Side-chain swaps in a nanobody against a TusA family sulfurtransferase

Target, a TusA family protein from a Candidatus Bathyarchaeota archaeon (possibly one domain): MDRLILDARGKMCPWPVLLTSEKLKTIDSGALIEVIVDYPPAKENVVRFAEMKGHVVVDVKEENGQWRIIIKKS

Starting nanobody: QVQLVESGGGLVQAGGSLRLSCAASGSISPNGLEGWYRQAPGKQRELVAAIYNDGDAAYADSVKGRFTLSRDNAKNTVYLQMNSLKPEDTAVYYCNVDDPDDYWGQGTQVTVSS

The site is mostly helical. It offers the target's nonpolar Trp15, Val17, Leu18, Phe49 and Met52, polar Ser21 and Asn45, and positive Lys25, Arg48 and Lys53, with Cys13 and Pro14 on a loop. Numbering is sequential along each chain, not an antibody scheme, and every swap is in the nanobody. All structures and binding effects here are computed, not measured.

1. Tyrosine 52 to asparagine, alanine 58 to isoleucine, aspartate 102 to tyrosine. On the target, Tyr52 rests against Val17, Asn45 and Phe49, Ala58 meets Pro14 and Trp15, and Asp102 pairs with Lys25. The predicted effect is negative. No reliable pose emerges; losing both a ring and a salt bridge may be costly.

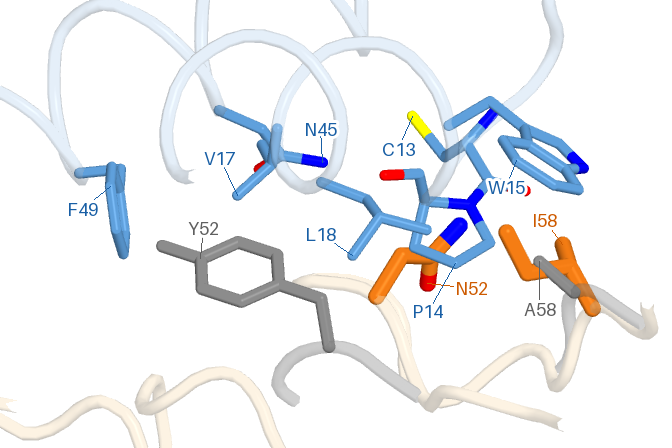
Tyrosine 52 to asparagine and alanine 58 to isoleucine, overlaid on the earlier pose near target Pro14, Trp15 and Phe49, with old side chains gray, new ones orange and target residues blue. These views use one predicted model apiece and draw its polar contacts as dashes; some don't hold up in repeat predictions, and the text doesn't count them.

2. Alanine 58 to valine, aspartate 98 to glutamate. Ala58 adjoins target Pro14 and Trp15; Asp98 bonds to target Ser21 and Lys53. The mutant is predicted to bind more weakly, and its placement is uncertain. Glutamate keeps the charge, so crowding by valine is one possible cause.

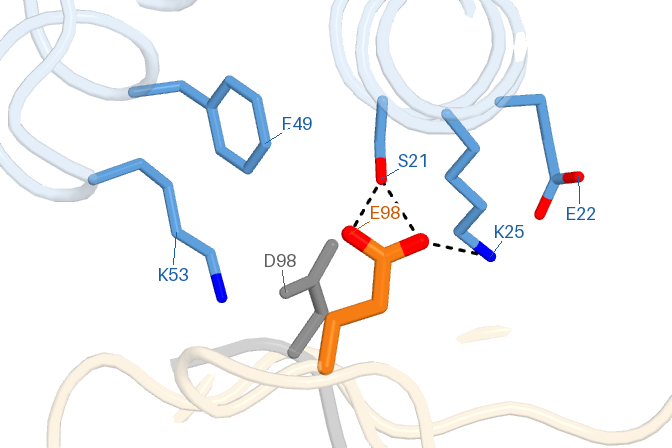
Aspartate 98 to glutamate, with target Ser21, Lys25 and Lys53.

3. Aspartate 56 to tyrosine, alanine 58 to isoleucine, tyrosine 59 to serine. These CDR2 residues lie along target Cys13, Pro14 and Trp15, only Ala58 closely. The modelled interface deteriorates, leaving no dependable pose. Extra bulk at 58 is again a suspect.

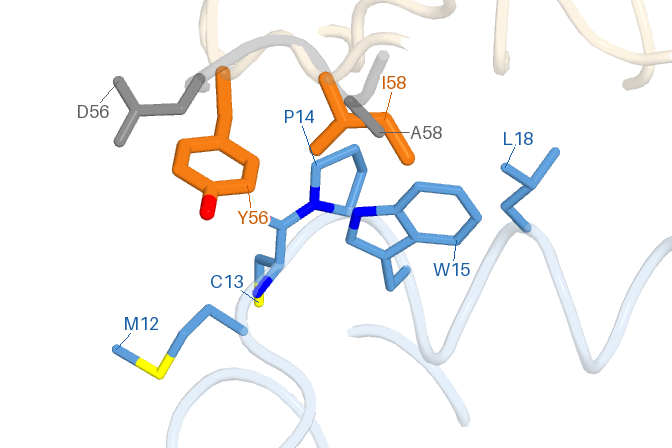
Alanine 58 to isoleucine and aspartate 56 to tyrosine, overlaid on the earlier pose near target Cys13, Pro14 and Trp15.

4. Leucine 33 to proline, tyrosine 52 to phenylalanine, aspartate 102 to methionine. Leu33 touches target Leu18, Tyr52 the patch around target Phe49, and Asp102 target Lys25. The set is predicted to be harmful. The pose is unresolved, but proline could distort CDR1, and methionine cannot form a salt bridge.

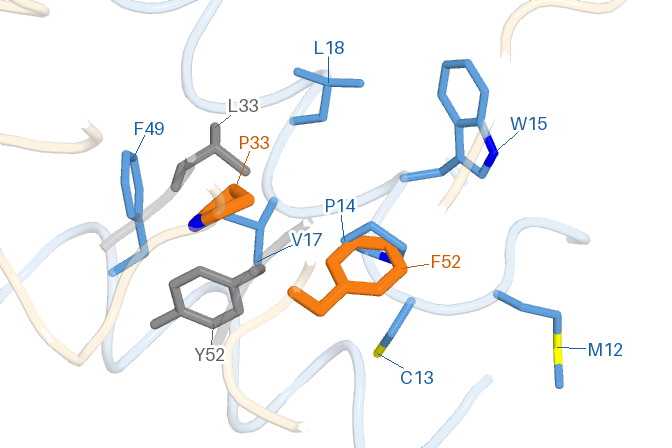
Tyrosine 52 to phenylalanine and leucine 33 to proline, overlaid on the earlier pose near target Val17, Leu18 and Phe49.

5. Leucine 33 to glutamine, isoleucine 51 to tyrosine, tyrosine 59 to arginine. Leu33 leans on target Leu18, while the others graze target Pro14 and Trp15, respectively. Predicted binding weakens. With no trustworthy pose, the cause stays open.

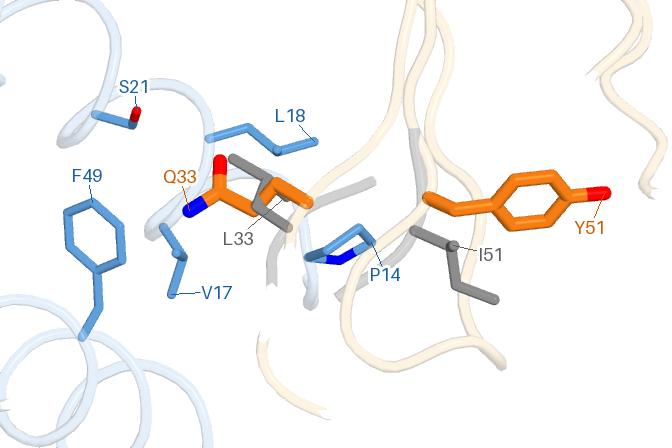
Leucine 33 to glutamine and isoleucine 51 to tyrosine, with target Pro14 and Leu18.

6. Asparagine 31 to lysine, aspartate 56 to tyrosine, aspartate 98 to asparagine. Asn31 skims target Arg48 and Met52, Asp56 skims the Cys13 loop, and Asp98 bonds to target Ser21 and Lys53. The predicted effect is negative, and docking is uncertain. Each swap makes the nanobody more positive, which may suit this basic site poorly.

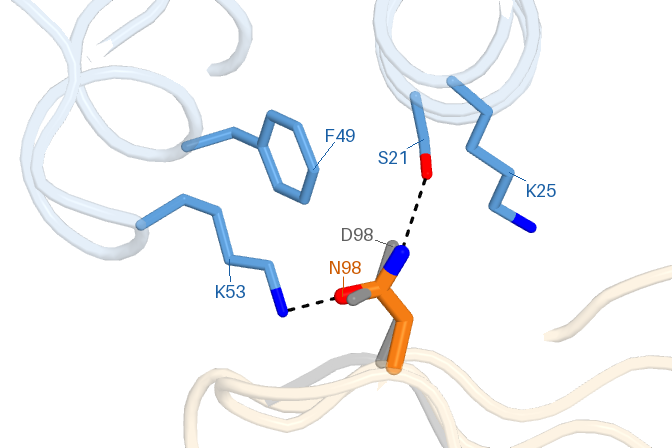
Aspartate 98 to asparagine, with target Ser21, Lys25 and Lys53.

7. Asparagine 31 to tyrosine, tyrosine 52 to phenylalanine, aspartate 54 to glutamate. Asn31 brushes target Arg48 and Met52, Tyr52 meets the Phe49 patch, and Asp54 has no lasting contact. The swaps are predicted to be harmless, bringing no gain. Keeping a ring at 52 may suffice here, though the pose is unreliable.

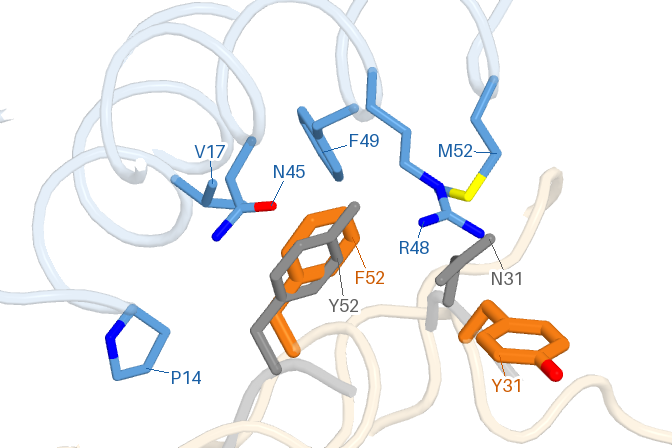
Tyrosine 52 to phenylalanine and asparagine 31 to tyrosine, with target Arg48, Phe49 and Met52.

8. Leucine 33 to isoleucine, aspartate 56 to arginine, aspartate 98 to methionine. The old residues touch, respectively, target Leu18, the Cys13 loop lightly, and Ser21 and Lys53. The predicted effect is neutral. No firm pose explains why losing the acid at 98 is tolerated.

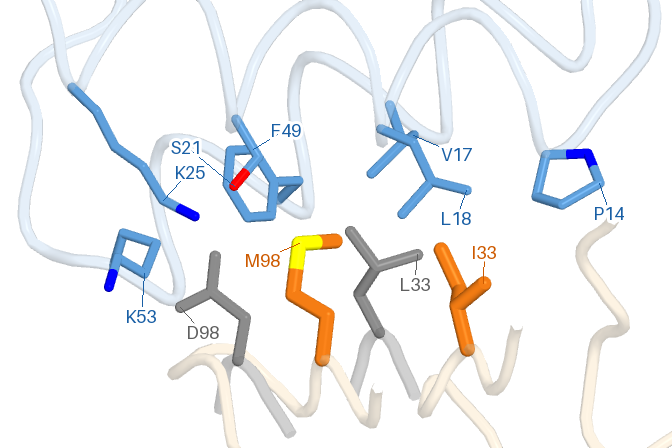
Aspartate 98 to methionine and leucine 33 to isoleucine, with target Leu18, Ser21 and Lys53.

9. Leucine 33 to phenylalanine, alanine 50 to phenylalanine. Both old side chains press on target Leu18. The modelled interface deteriorates, without a settled pose. Two rings may overfill this space.

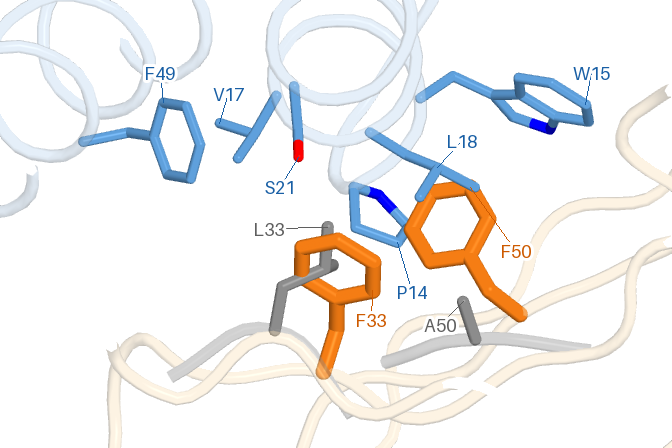
Leucine 33 and alanine 50 to phenylalanine, with target Trp15, Leu18 and Phe49.

10. Asparagine 31 to aspartate, glycine 55 to arginine, aspartate 98 to glutamate. Asn31 grazes target Arg48 and Met52, Gly55 has no stable partner, and Asp98 bonds to target Ser21 and Lys53. The mutant is predicted to bind more tightly and becomes the best design so far. Asp31 pairs with target Arg48 and touches Met52. The longer Glu98 keeps the old bonds and also reaches target Lys25, while Leu33 gains target Phe49. Arg55 finds no steady contact. Charge pairing probably helps, although Glu98 also appeared in mutant 2 and cannot take sole credit.

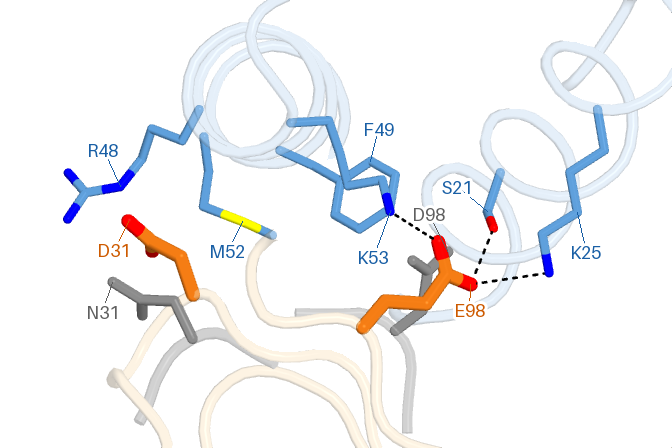
Aspartate 98 to glutamate and asparagine 31 to aspartate, with target Lys25, Arg48 and Lys53.

11. Aspartate 56 to alanine, tyrosine 59 to tryptophan, aspartate 102 to asparagine. The first two brush the target's Cys13–Trp15 stretch; Asp102 pairs with target Lys25. The set is predicted to be harmful. Ala56 settles against target Cys13 and Pro14, and Trp59 stays peripheral, but neutral Asn102 loses the salt bridge, the likeliest cost.

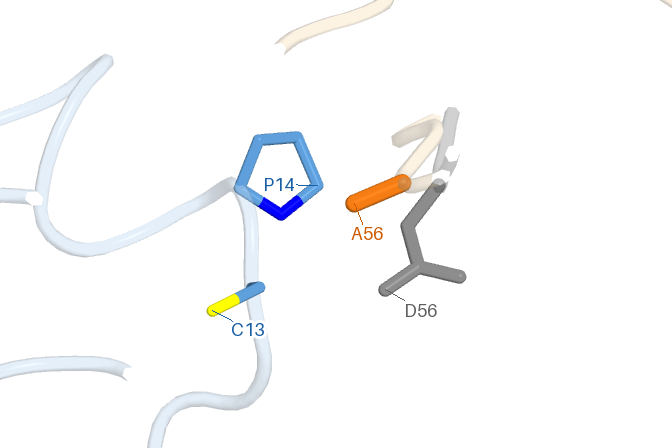
Aspartate 56 to alanine, with target Cys13 and Pro14.

12. Aspartate 31 to tryptophan, glutamate 98 to glutamine. Asp31 pairs with target Arg48, and Glu98 with target Lys25 and Lys53. Predicted binding is weaker. Trp31 holds no steady contact, and Gln98 only hydrogen-bonds to target Ser21 and Lys53. Such bonds apparently cannot replace the lost charge pairs.

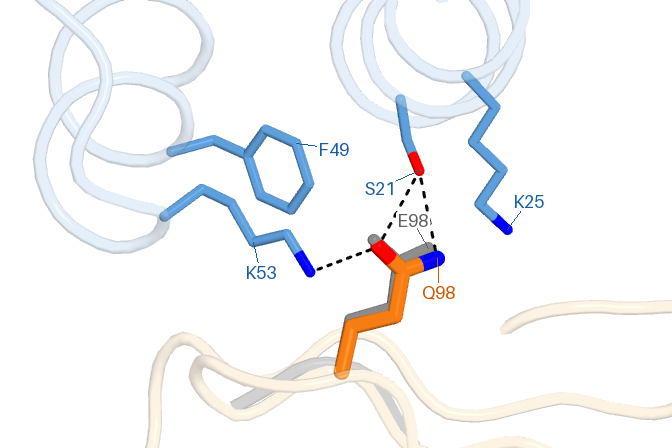
Glutamate 98 to glutamine, with target Ser21, Lys25 and Lys53.

13. Leucine 33 to histidine, alanine 57 to isoleucine, proline 100 to isoleucine. Leu33 touches target Leu18 and Phe49, Ala57 skims target Pro14, and Pro100 meets target Met52 while its backbone bonds to Lys53. The modelled interface is about as good as before, and the swaps are not kept. His33 preserves leucine's contacts, and Ile57 stays marginal. Ile100 keeps the backbone bond but leaves target Met52, which the nanobody's Ser29 now touches, perhaps compensating.

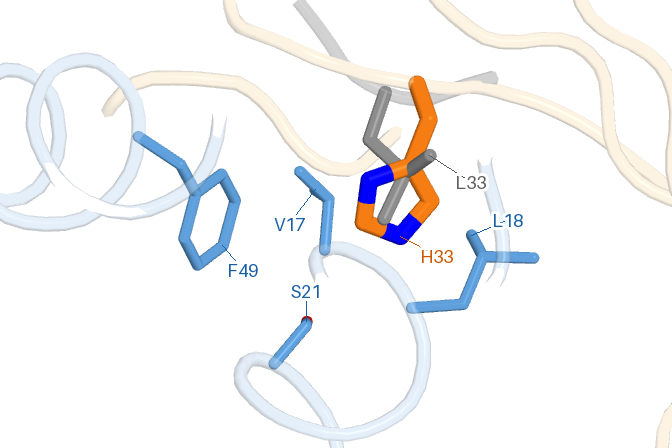
Leucine 33 to histidine, with target Leu18 and Phe49.

14. Glycine 32 to aspartate, tyrosine 52 to isoleucine, proline 100 to valine. Gly32 grazes target Met52, Tyr52 spans target Pro14, Val17, Asn45 and Phe49, and Pro100 holds target Met52 and Lys53. The predicted effect is negative. Ile52 loses target Asn45 and Phe49, Val100 makes only glancing contact, and the nanobody's Asp31 and Leu33 lose target Met52 and Phe49, respectively. Thinner nonpolar packing is the probable reason.

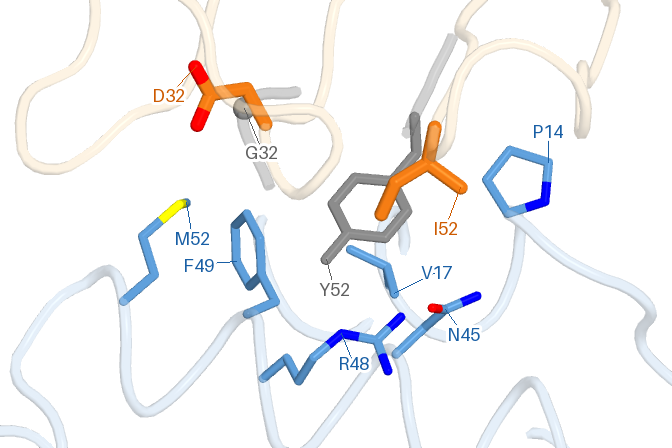
Tyrosine 52 to isoleucine and glycine 32 to aspartate, with target Asn45, Phe49 and Met52.

15. Asparagine 53 to tyrosine, aspartate 56 to proline, aspartate 99 to serine. Asn53 has no lasting partner, Asp56 brushes the target's Cys13 loop, and Asp99 now only brushes target Met52. The modelled interface improves, making this the best design so far. Tyr53 lies against target Arg48 and hydrogen-bonds to it, while Pro56 and Ser99 stay peripheral. The nanobody's Tyr52 gains contact with Arg48 and a bond to the target's Phe49 backbone, and Asp31 trades its salt bridge for simple contact. Tyrosine rings plausibly suit arginine's flat, charged tip.

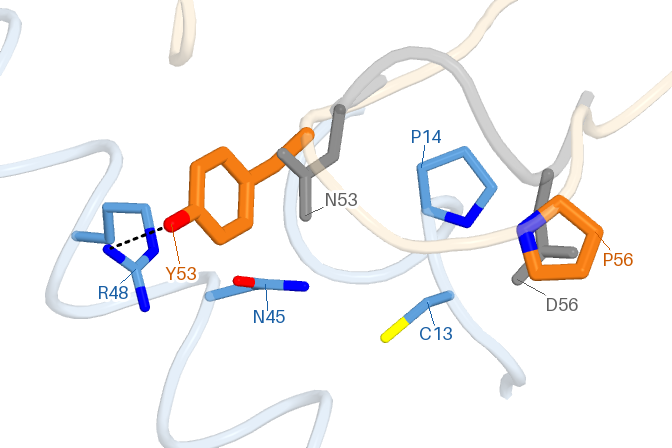
Asparagine 53 to tyrosine and aspartate 56 to proline, with target Cys13, Pro14 and Arg48.

16. Tyrosine 52 to asparagine, alanine 58 to phenylalanine. Tyr52 engages target Val17, Asn45, Arg48 and Phe49; Ala58 adjoins target Pro14 and Trp15. The mutant is predicted to bind much more weakly, with no credible pose. It may open a gap at 52 while crowding 58.

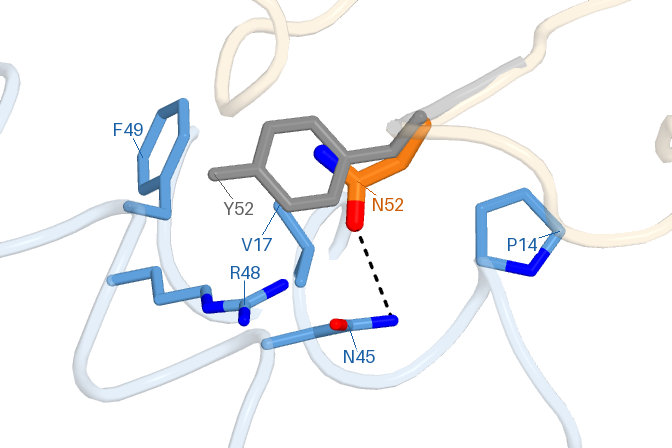
Tyrosine 52 to asparagine, with target Val17, Asn45, Arg48 and Phe49.

17. Tyrosine 53 to glycine, proline 100 to glutamate. Tyr53 holds target Arg48; Pro100 touches target Met52 and bonds to Lys53. The pair is predicted to be harmful. Gly53 loses contact, and Tyr52 gives up target Arg48 and its backbone bond. Glu100 keeps target Met52, while the Lys53 bond passes to Ser99. Asp31 regains its salt bridge, seemingly too little to offset the tyrosines' losses.

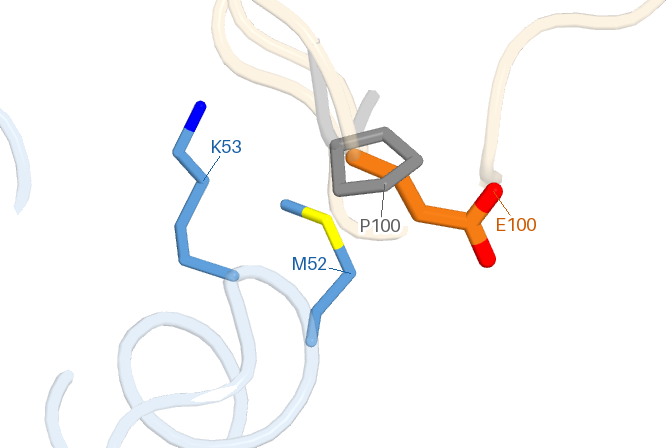
Proline 100 to glutamate, with target Met52 and Lys53.

18. Glycine 32 to glutamate, leucine 33 to arginine, proline 56 to tyrosine. Leu33 nestles among target Val17, Leu18 and Phe49; the others skim target Met52 and the Cys13 loop. The predicted effect is strongly negative, and the pose is uncertain. Burying arginine's charge in that nonpolar patch is a likely cost.

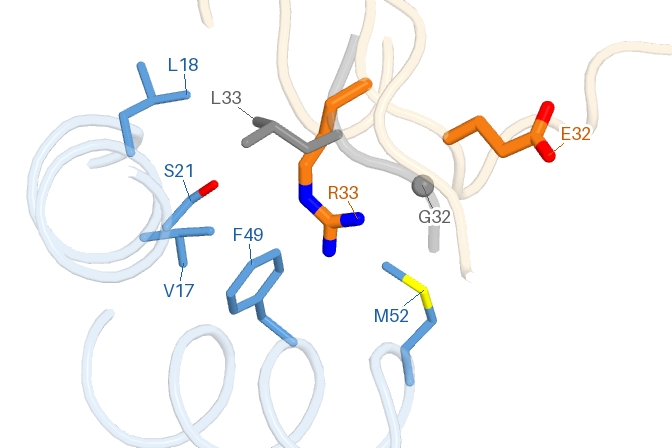
Leucine 33 to arginine and glycine 32 to glutamate, with target Leu18, Phe49 and Met52.

19. Alanine 57 to proline, alanine 58 to glycine. Ala57 grazes target Pro14, and Ala58 sits against target Pro14 and Trp15. The mutant is predicted to bind much more tightly and is carried forward. Both new residues touch the target only lightly, so their contacts do not explain the gain. Proline's stiffness and glycine's small size may let CDR2 seat differently.

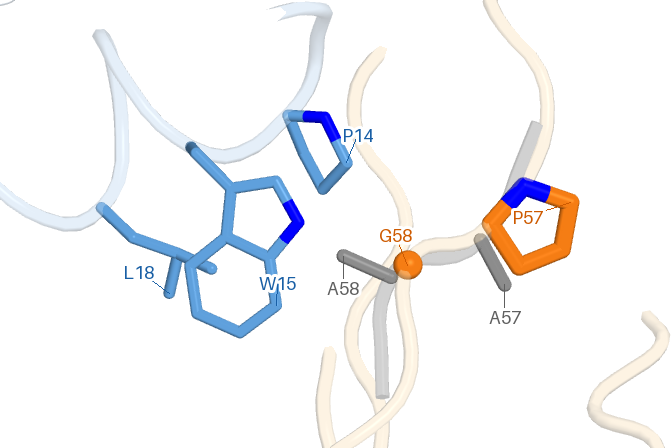
Alanine 58 to glycine and alanine 57 to proline, with target Pro14, Trp15 and Leu18.

The best design overall, combining the swaps of mutants 10, 15 and 19: QVQLVESGGGLVQAGGSLRLSCAASGSISPDGLEGWYRQAPGKQRELVAAIYYDRPPGYADSVKGRFTLSRDNAKNTVYLQMNSLKPEDTAVYYCNVESPDDYWGQGTQVTVSS

It is predicted to bind far more tightly than the start, with a confidently modelled interface. Here Asp54 hydrogen-bonds to target Asn45, and Arg55 lies against target Cys13 and Pro41 and bonds to Tyr39.

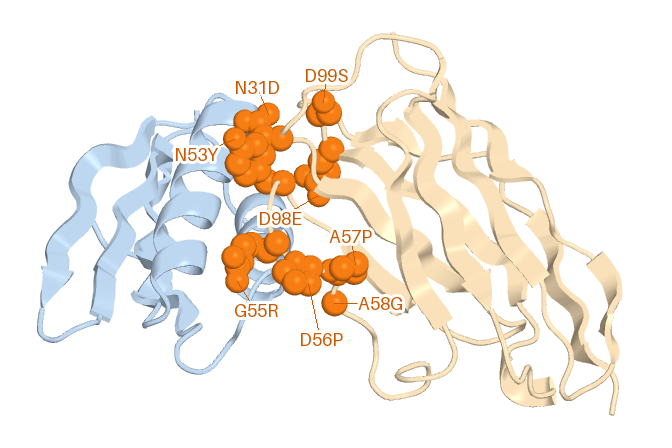
The final complex, with the target pale blue, the nanobody pale orange and side chains that differ from the start as orange spheres.

Since swaps always come in groups, preferences at single positions remain inferences. The predictions favor a nonpolar core, with the nanobody's Leu33, Leu47 and Ala50 around target Leu18, and tyrosines at 52 and 53 against target Phe49 and Arg48. They favor acids facing the target's positive residues: Asp31 near Arg48, Glu98 between Lys25 and Lys53, and Asp102 at Lys25. Pro100 suits target Met52 and Lys53, and Pro57 with Gly58 suits the edge by target Pro14 and Trp15. They disfavor anything larger than alanine at 58, losing the ring at 52 or 53, arginine at 33, and neutralizing Asp102.